The target was the minor capsid protein.

Target sequence: MTAINLAGGPQEFAEFKFGKRHRKLYFNDELNMKLADTRLSVGKHLHALDDQKKMTELDDKPVKEQRQFLNKLYKDLRGELSIFFDDQFGEGAGDDLYRLTNKSTERMAAAFFMVVKEYDELREQRDSYIDTYYKSRKATKKK

Starting antibody Fv, with heavy (HC) and light (LC) chains each numbered sequentially: VH: EVTLKESGPALVKPTQTLTLTCTFSGFYKDDGFAELGWIRQPPGKALEWLANILYFLIKFYNPSLKNRLTISKDTSKNQVVLTMTNMDPVDTATYYCARIEGSTVLVWGQGTMVTVSS VL: DIQMTQSPSSLSASVGDRVTITCLASEDISNRLAWYQQKPGKAPKLLIYAASTLQSGVPSRFSGSGSGTDYTLTISSLQPEDFATYYCQQRLTNDITFGGGTKVEIK

Predicted structure:
């Protein structure tokens, strides 16, 4: 009987690039936790825009206040995305990506979701862990 | 368990705007990264992707149809809505709501047949 | 704009035959390819994702292979319930593209 190699198989990674930056991201526990935390933070900001109560309240406010709210949301969302990209691609990566996407926070978010898509493609069995994490947090918020 | 249910008119006249609603359940609206979309199939023909949405900001459209399509998401009602302007008889098809997982359509709705005729 | 060319458009085969369906992408799609089965009047059903990974509950007679631009769905021993139309689908980045379909008829 041949011994079973418990650490067998190639390391799971995906390669990403934008501008001059190029990085292999290895899908280990550290990256999984960072992705989960970033998905939660990004989700909170994006969910605020989907909230019909919040949007209705904005419609009743002066144009200056509406612009300030949207600017703050976009800035906060860009900040969370930049933390992820700086951590994974090196200092200044978030700013570089923002610039390369013609200063589009939405395109930065789409780039983050491309990383999530690659993670999910390689680790389909991992969705139970991530789903459990999100379900726990959603159940708490609904109370 | 994810379920998807399409609703909308069975008959639309040429030039009218089609509005389709997909009501989803079985995953939490706070699950942020759930991607939903629409795919159609004319009778006897191939599948054609229309649009996807993650949150209200992140939308992807079939480039050949993007001027006619708008996708939106109403999380308070667990609904995704597609509008398609200037309907024509060639747009007669079964329209499917879909749950996208990465590069794959994981869950399909039952589909709703939309006929475009006078 | 990635185009998927699926062949053949239709085929007839006997129960027990080995059936092969091919899909050609206009550029390298890095295994971001799925296969679907659709029976008349029904929604499509996922068979294979990531080019070669069998979806849960799909019989092992179905398999996927290929890389780059060339991908293949194989049914090792065709069964009567495999009468259906089969579609490939890519999503390398954001856009989703389907092949034209292959109708499999049982003799």
């Amino acid at each position: 009987m041949t011994a079973i190699n418990l650490a067998g198989g190639p390391q799971e990674f995906a390669e990403f690039k934008f501008g001059k930056r190029h990085r292999k991201l290895y899908f280990n526990d550290e990256l999984n936790m960072k992705l989960a935390d970033t998905r939660l933070s990004v989700g909170k900001h994006l969910h605020a825009l989907d909230d019909q109560k919040k949007m209705t309240e904005l419609d009743d406010k002066p144009v200056k206040e509406q612009r300030q709210f949207l600017n703050k949301l976009y800035k906060d969302l860009r900040g969370e995305l930049s933390i992820f990209f700086d951590d994974q691609f090196g200092e200044g990566a978030g700013d570089d990506l923002y610039r390369l996407t013609n200063k589009s926070t939405e395109r930065m978010a789409a780039a983050f979701f491309m990383v999530v898509k690659e993670y999910d493609e390689l680790r389909e069995q991992r969705d139970s862990y991530i789903d459990t994490y999100y379900k726990s947090r959603k159940a708490t918020k609904k109370k | 368990e994810v379920t998807l249910k399409e609703s909308g008119p069975a008959l639309v006249k040429p030039t009218q705007t089609l509005t389709l609603t997909c009501t989803f359940s079985g995953f939490y609206k706070d699950d942020g990264f759930a991607e939903l979309g629409w795919i159609r199939q004319p009778p006897g023909k191939a599948l054609e992707w229309l649009a996807n949405i993650l949150y209200f900001l992140i939308k992807f459209y079939n480039p050949s149809l993007k001027n006619r399509l708008t996708i939106s998401k109403d999380t308070s009602k667990n609904q995704v809505v597609l509008t398609m302007t200037n309907m024509d008889p060639v747009d007669t098809a079964t329209y499917y709501c879909a749950r996208i997982e990465g590069s794959t359509v994981l869950v399909w709705g039952q589909g709703t047949m939309v006929t475009v005729s006078s | 704009d990635i185009q998927m060319t699926q062949s053949p458009s239709s085929l007839s085969a006997s129960v027990g035959d080995r059936v092969t369906i091919t899909c050609l992408a206009s550029e390298d799609i890095s295994n971001r390819l799925a296969w679907y089965q659709q029976k008349p009047g029904k929604a499509p059903k996922l068979l294979i994702y990531a080019a070669s990974t069998l979806q849960s509950g799909v019989p092992s007679r179905f398999s996927g292979s290929g890389s780059g631009t060339d991908y293949t769905l194989t049914i090792s021993s065709l069964q009567p319930e495999d009468f259906a139309t089969y579609y490939c689908q890519q999503r390398l980045t954001n856009d989703i593209t389907f092949g034209g379909g292959t109708k499999v008829e049982i003799k």

Every structure and every change in binding described here was predicted, not measured.

## Round 1: HC I58R

HC I58R put a long, positively charged side chain into CDR-H2. The starting design, which served as the first reference, could not be placed reliably on the target, so the contacts of the isoleucine were unknown. The variant was inferior by the score and was dropped. Its placement was also uncertain, leaving no contacts to explain the loss.

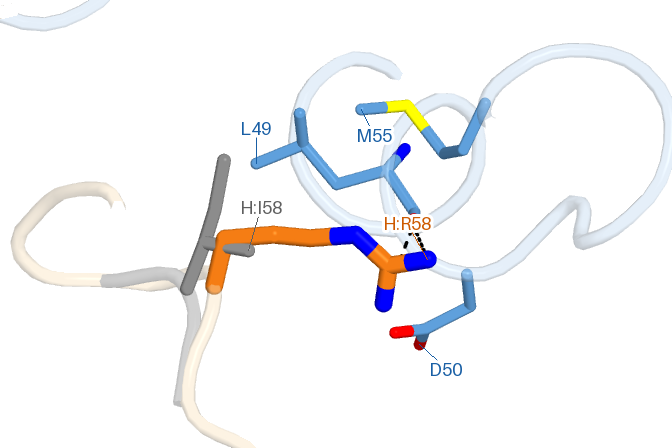
HC I58R near target L49, D50 and M55, with the old binder laid onto the new pose, the old side chain gray, the new one orange and target residues blue. In every panel, a dashed line is a polar contact in that particular model; the discussion ignores those that don't recur across predictions.

## Round 2: HC L57Y

Next door, HC L57Y exchanged a leucine with no established partners for a larger aromatic residue. By the score, tyrosine was inferior, and leucine stayed. The model again settled on no dependable pose, so excess bulk was only a possible cause.

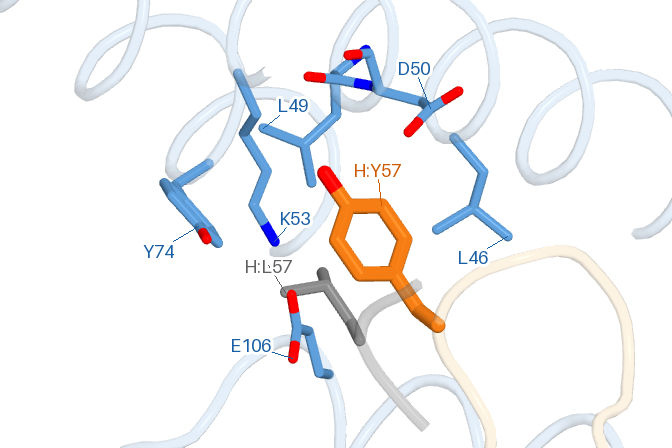
HC L57Y among target L46, L49, D50, K53, Y74 and E106.

## Round 3: HC S103G

In CDR-H3, HC S103G removed the side chain of a serine whose contacts were likewise unresolved. The mutation proved inferior by the score and was not kept. Glycine lacks the hydroxyl and loosens the backbone, and either might have mattered, but no trustworthy pose emerged.

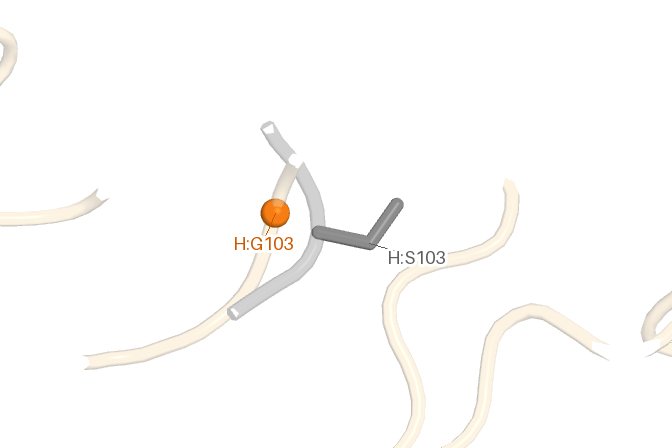
HC S103G, with the old binder laid onto the new pose and no target residue close enough to draw.

## Round 4: HC F56S

HC F56S traded a CDR-H2 aromatic ring, its surroundings undefined, for a small polar group. The score was about level, and the reference stood. With the complex still uncertain, this said little about the role of the ring.

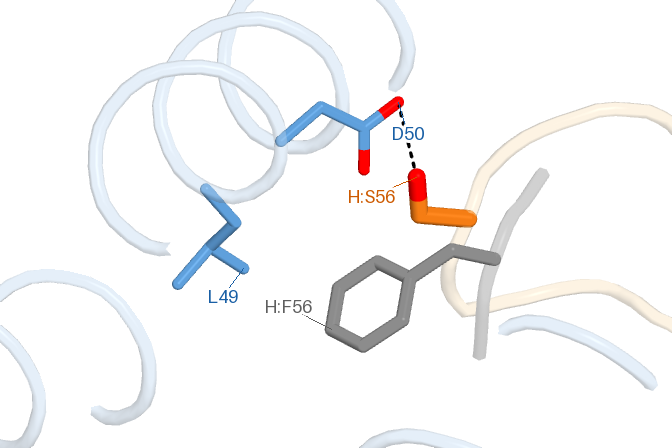
HC F56S beside target L49 and D50.

## Round 5: HC E101K

HC E101K reversed the charge of a CDR-H3 glutamate that had no assignable contacts. This variant was superior by the score and became the reference. The antibody now took a well-defined pose, in which HC K101 formed a salt bridge with target E124. That helical stretch of the target also carries D120 and E121, so lysine probably replaced repulsion from an acidic patch with attraction.

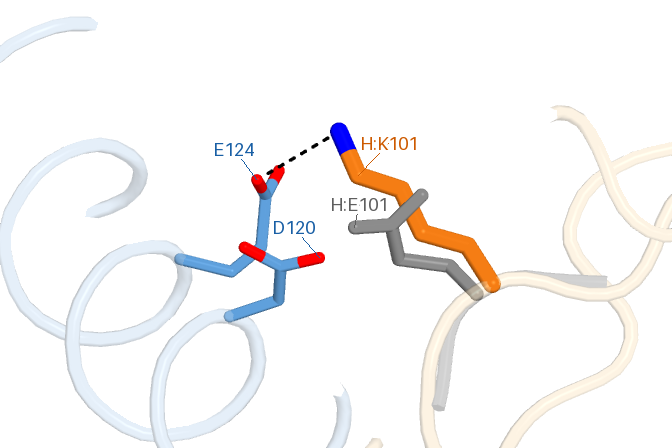
HC E101K with target D120 and E124.

## Round 6: HC L57D

With HC E101K carried forward, HC L57D put an acid in place of a leucine that rested against target L46, Y74 and E106. The result was inferior by the score, and the reference was retained. The aspartate lost those partners and lay against target D50, another negative charge, while HC F56 moved from target L49 to H47. Lost hydrophobic packing and charge repulsion were the likely costs.

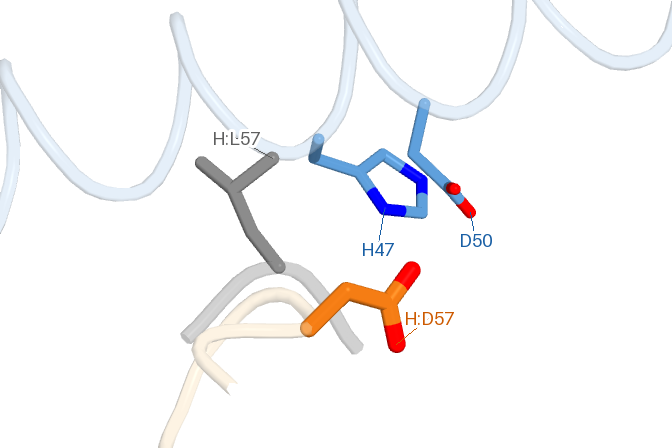
HC L57D near target H47 and D50, with the old binder laid onto the new pose.

## Round 7: HC L57W

HC L57W offered a much larger hydrophobic side chain where leucine met target L46, Y74 and E106. Tryptophan came out inferior by the score and was discarded. The variant had no reliable pose, which suggested that the site could not easily accommodate the rigid double ring.

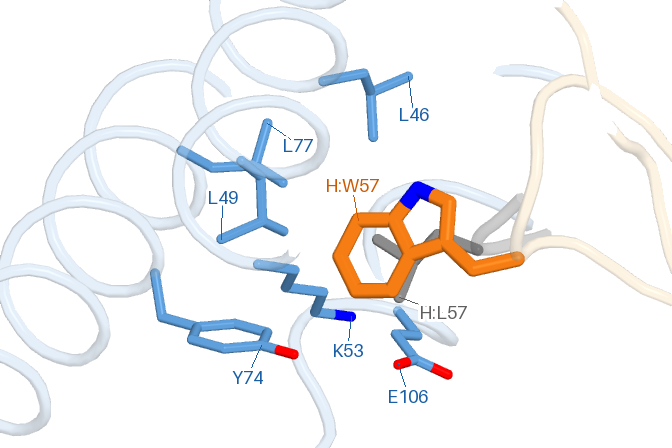
HC L57W among target L46, L49, K53, Y74, L77 and E106.

## Round 8: HC I58Y

HC I58Y replaced an isoleucine that sat against target A109, A110 and F113. By the score it was far inferior, so isoleucine remained. The antibody could no longer be positioned with confidence. Alanines let a helix approach its partner closely, and there may have been too little room for tyrosine.

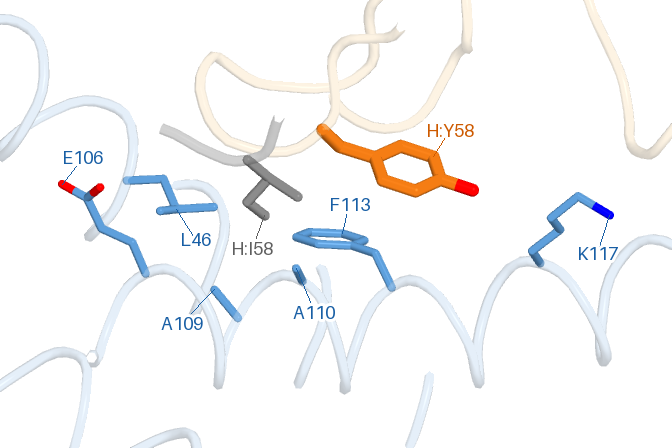
HC I58Y with target L46, E106, A109, A110, F113 and K117.

## Round 9: HC L57Y

HC L57Y was tried again, now alongside HC K101, with the leucine touching target L46, Y74 and E106. Once more it was inferior by the score and was set aside. The defined pose was lost. Taken with aspartate and tryptophan, this pointed to a site suited to a medium-sized aliphatic residue.

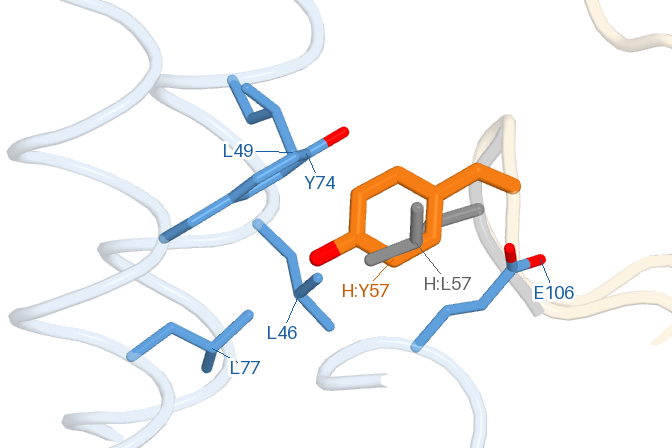
HC L57Y surrounded by target L46, L49, Y74, L77 and E106.

## Round 10: HC S103N

HC S103N swapped a hydroxyl for an amide. The serine had made hydrogen bonds to target K117 and E121, along with a backbone hydrogen bond to E121. Asparagine was far superior by the score, making HC E101K/S103N the reference.

HC N103 hydrogen-bonded to target K117 and E118, kept the backbone bond and lay against E121. The pose shifted: HC Y55 reached target G43, HC L57 reached L49, and HC F56 exchanged its packing against D50 for a backbone hydrogen bond. LC A50 left target Q125, and LC R32 moved away from the like charge of target K117. The longer amide, both donor and acceptor, plausibly suited the adjacent lysine and glutamate, although the wider rearrangement may have contributed.

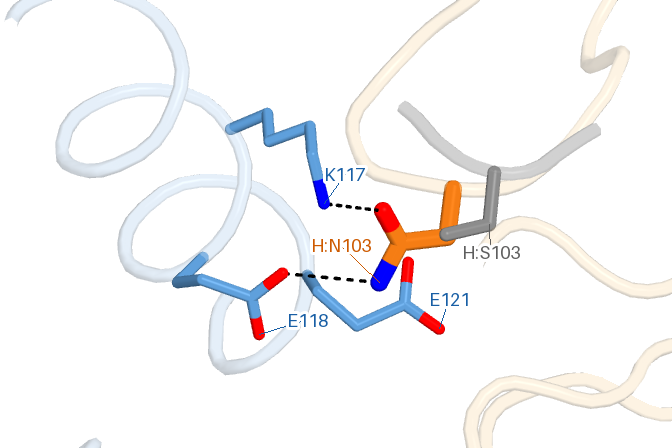
HC S103N with target K117, E118 and E121.

## Round 11: HC I58Y

HC I58Y was repeated on this reference, where isoleucine still contacted target A109, A110 and F113. The variant was inferior by the score and was not carried forward. Tyrosine touched target L46 and F113 but neither alanine, and the pose moved. HC Y55 lost target G43, HC F56 lost L49 and its backbone bond to D50, and HC K101 came near the positive target R123. The larger ring seemed to fit only by disturbing other contacts.

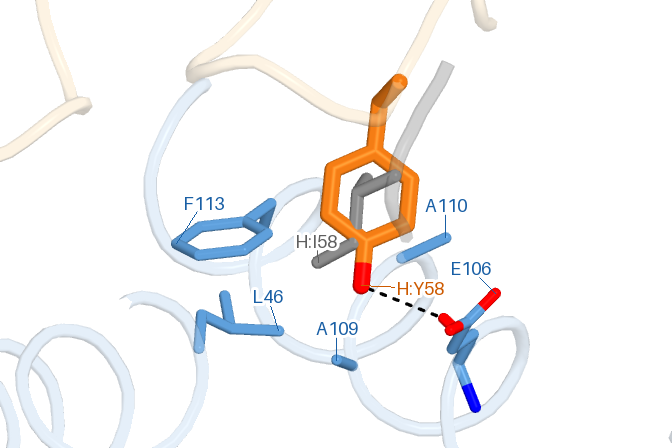
HC I58Y near target L46, E106, A109, A110 and F113.

## Round 12: HC F33N

In CDR-H1, HC F33N replaced a phenylalanine that had no consistent contact with the target. The two designs were comparable by the score, so the reference held. Asparagine only grazed target R39, and HC F56 shifted its packing from target L49 to D50. Apparently little was given up or gained.

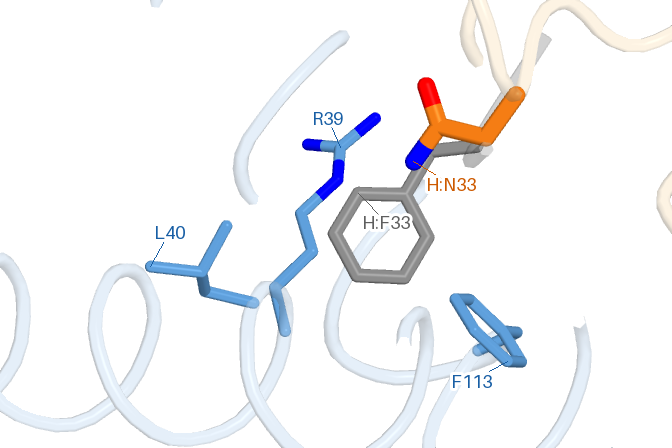
HC F33N beside target R39, L40 and F113.

## Round 13: HC F33E

HC F33E placed a negative charge at the same loosely engaged position. It was neither superior nor inferior by the score, and phenylalanine was kept. Glutamate hydrogen-bonded to target H47 in a shifted pose. HC F56 now leaned on target D50 but lost its backbone bond there and its contact with L49, while HC L57 lost Y74. These losses may have offset the new bond.

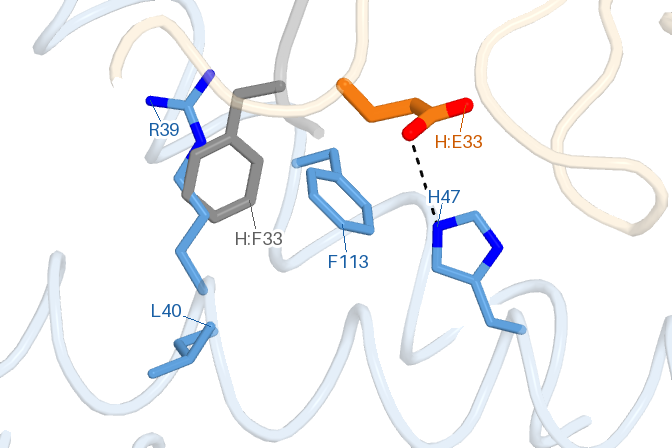
HC F33E with target R39, L40, H47 and F113.

## Round 14: HC L54V

HC L54V shortened a CDR-H2 side chain that lay against target F113. The score rated valine superior, and it joined the reference. HC V54 still touched F113, so the contact changes were elsewhere. HC D31 gained a salt bridge with target R39, and HC F33 settled against G43 and L46, while HC Y55 left G43 and LC Y49 left Q125. The smaller residue may have let CDR-H1 approach the target more closely.

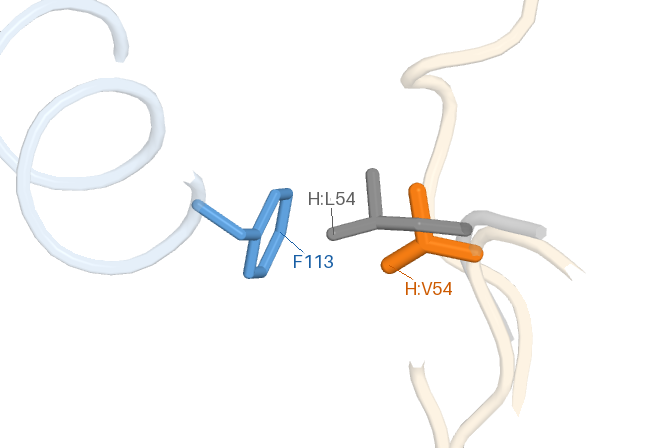
HC L54V next to target F113.

## What the predictions favored

The best design carried HC L54V/E101K/S103N and was far superior to the start by the score, with a confidently modelled interface.

Its sequence: VH: EVTLKESGPALVKPTQTLTLTCTFSGFYKDDGFAELGWIRQPPGKALEWLANIVYFLIKFYNPSLKNRLTISKDTSKNQVVLTMTNMDPVDTATYYCARIKGNTVLVWGQGTMVTVSS VL: DIQMTQSPSSLSASVGDRVTITCLASEDISNRLAWYQQKPGKAPKLLIYAASTLQSGVPSRFSGSGSGTDYTLTISSLQPEDFATYYCQQRLTNDITFGGGTKVEIK

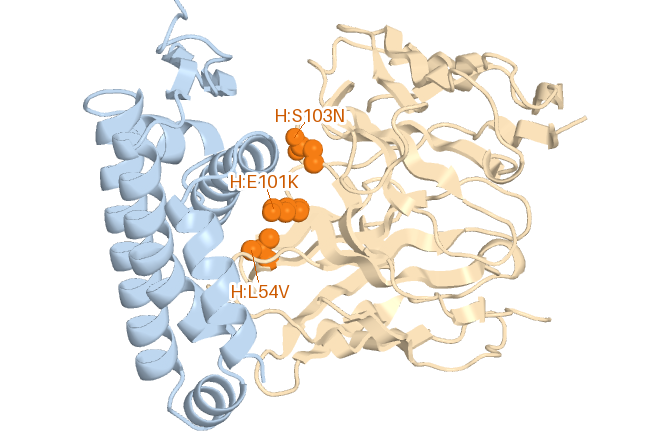
The whole final complex, with the target pale blue, the binder pale orange and side chains that differ from the start as orange spheres.

The predictions favored compact aliphatic side chains in the hydrophobic patch formed by CDR-H2: HC V54 on target F113, HC L57 on L46, L49, Y74 and E106, and HC I58 on A109 and F113. The rings of HC F33, Y55, F56 and F60 extended this packing, although HC positions 33 and 56 had tolerated polar replacements in earlier references.

In CDR-H3, predicted binding was best with a positive charge at HC 101 facing target E124, and an amide at HC 103 reaching K117 and E118. Salt bridges from HC D31 to target R39 and from LC R32 to target E118 added to the modelled interface, as did LC T93 and N94 against target M114, but these positions were never varied.

The predictions argued against large aromatics or the charged residues tried at HC 57 and 58, an acid at HC 101, and glycine at HC 103.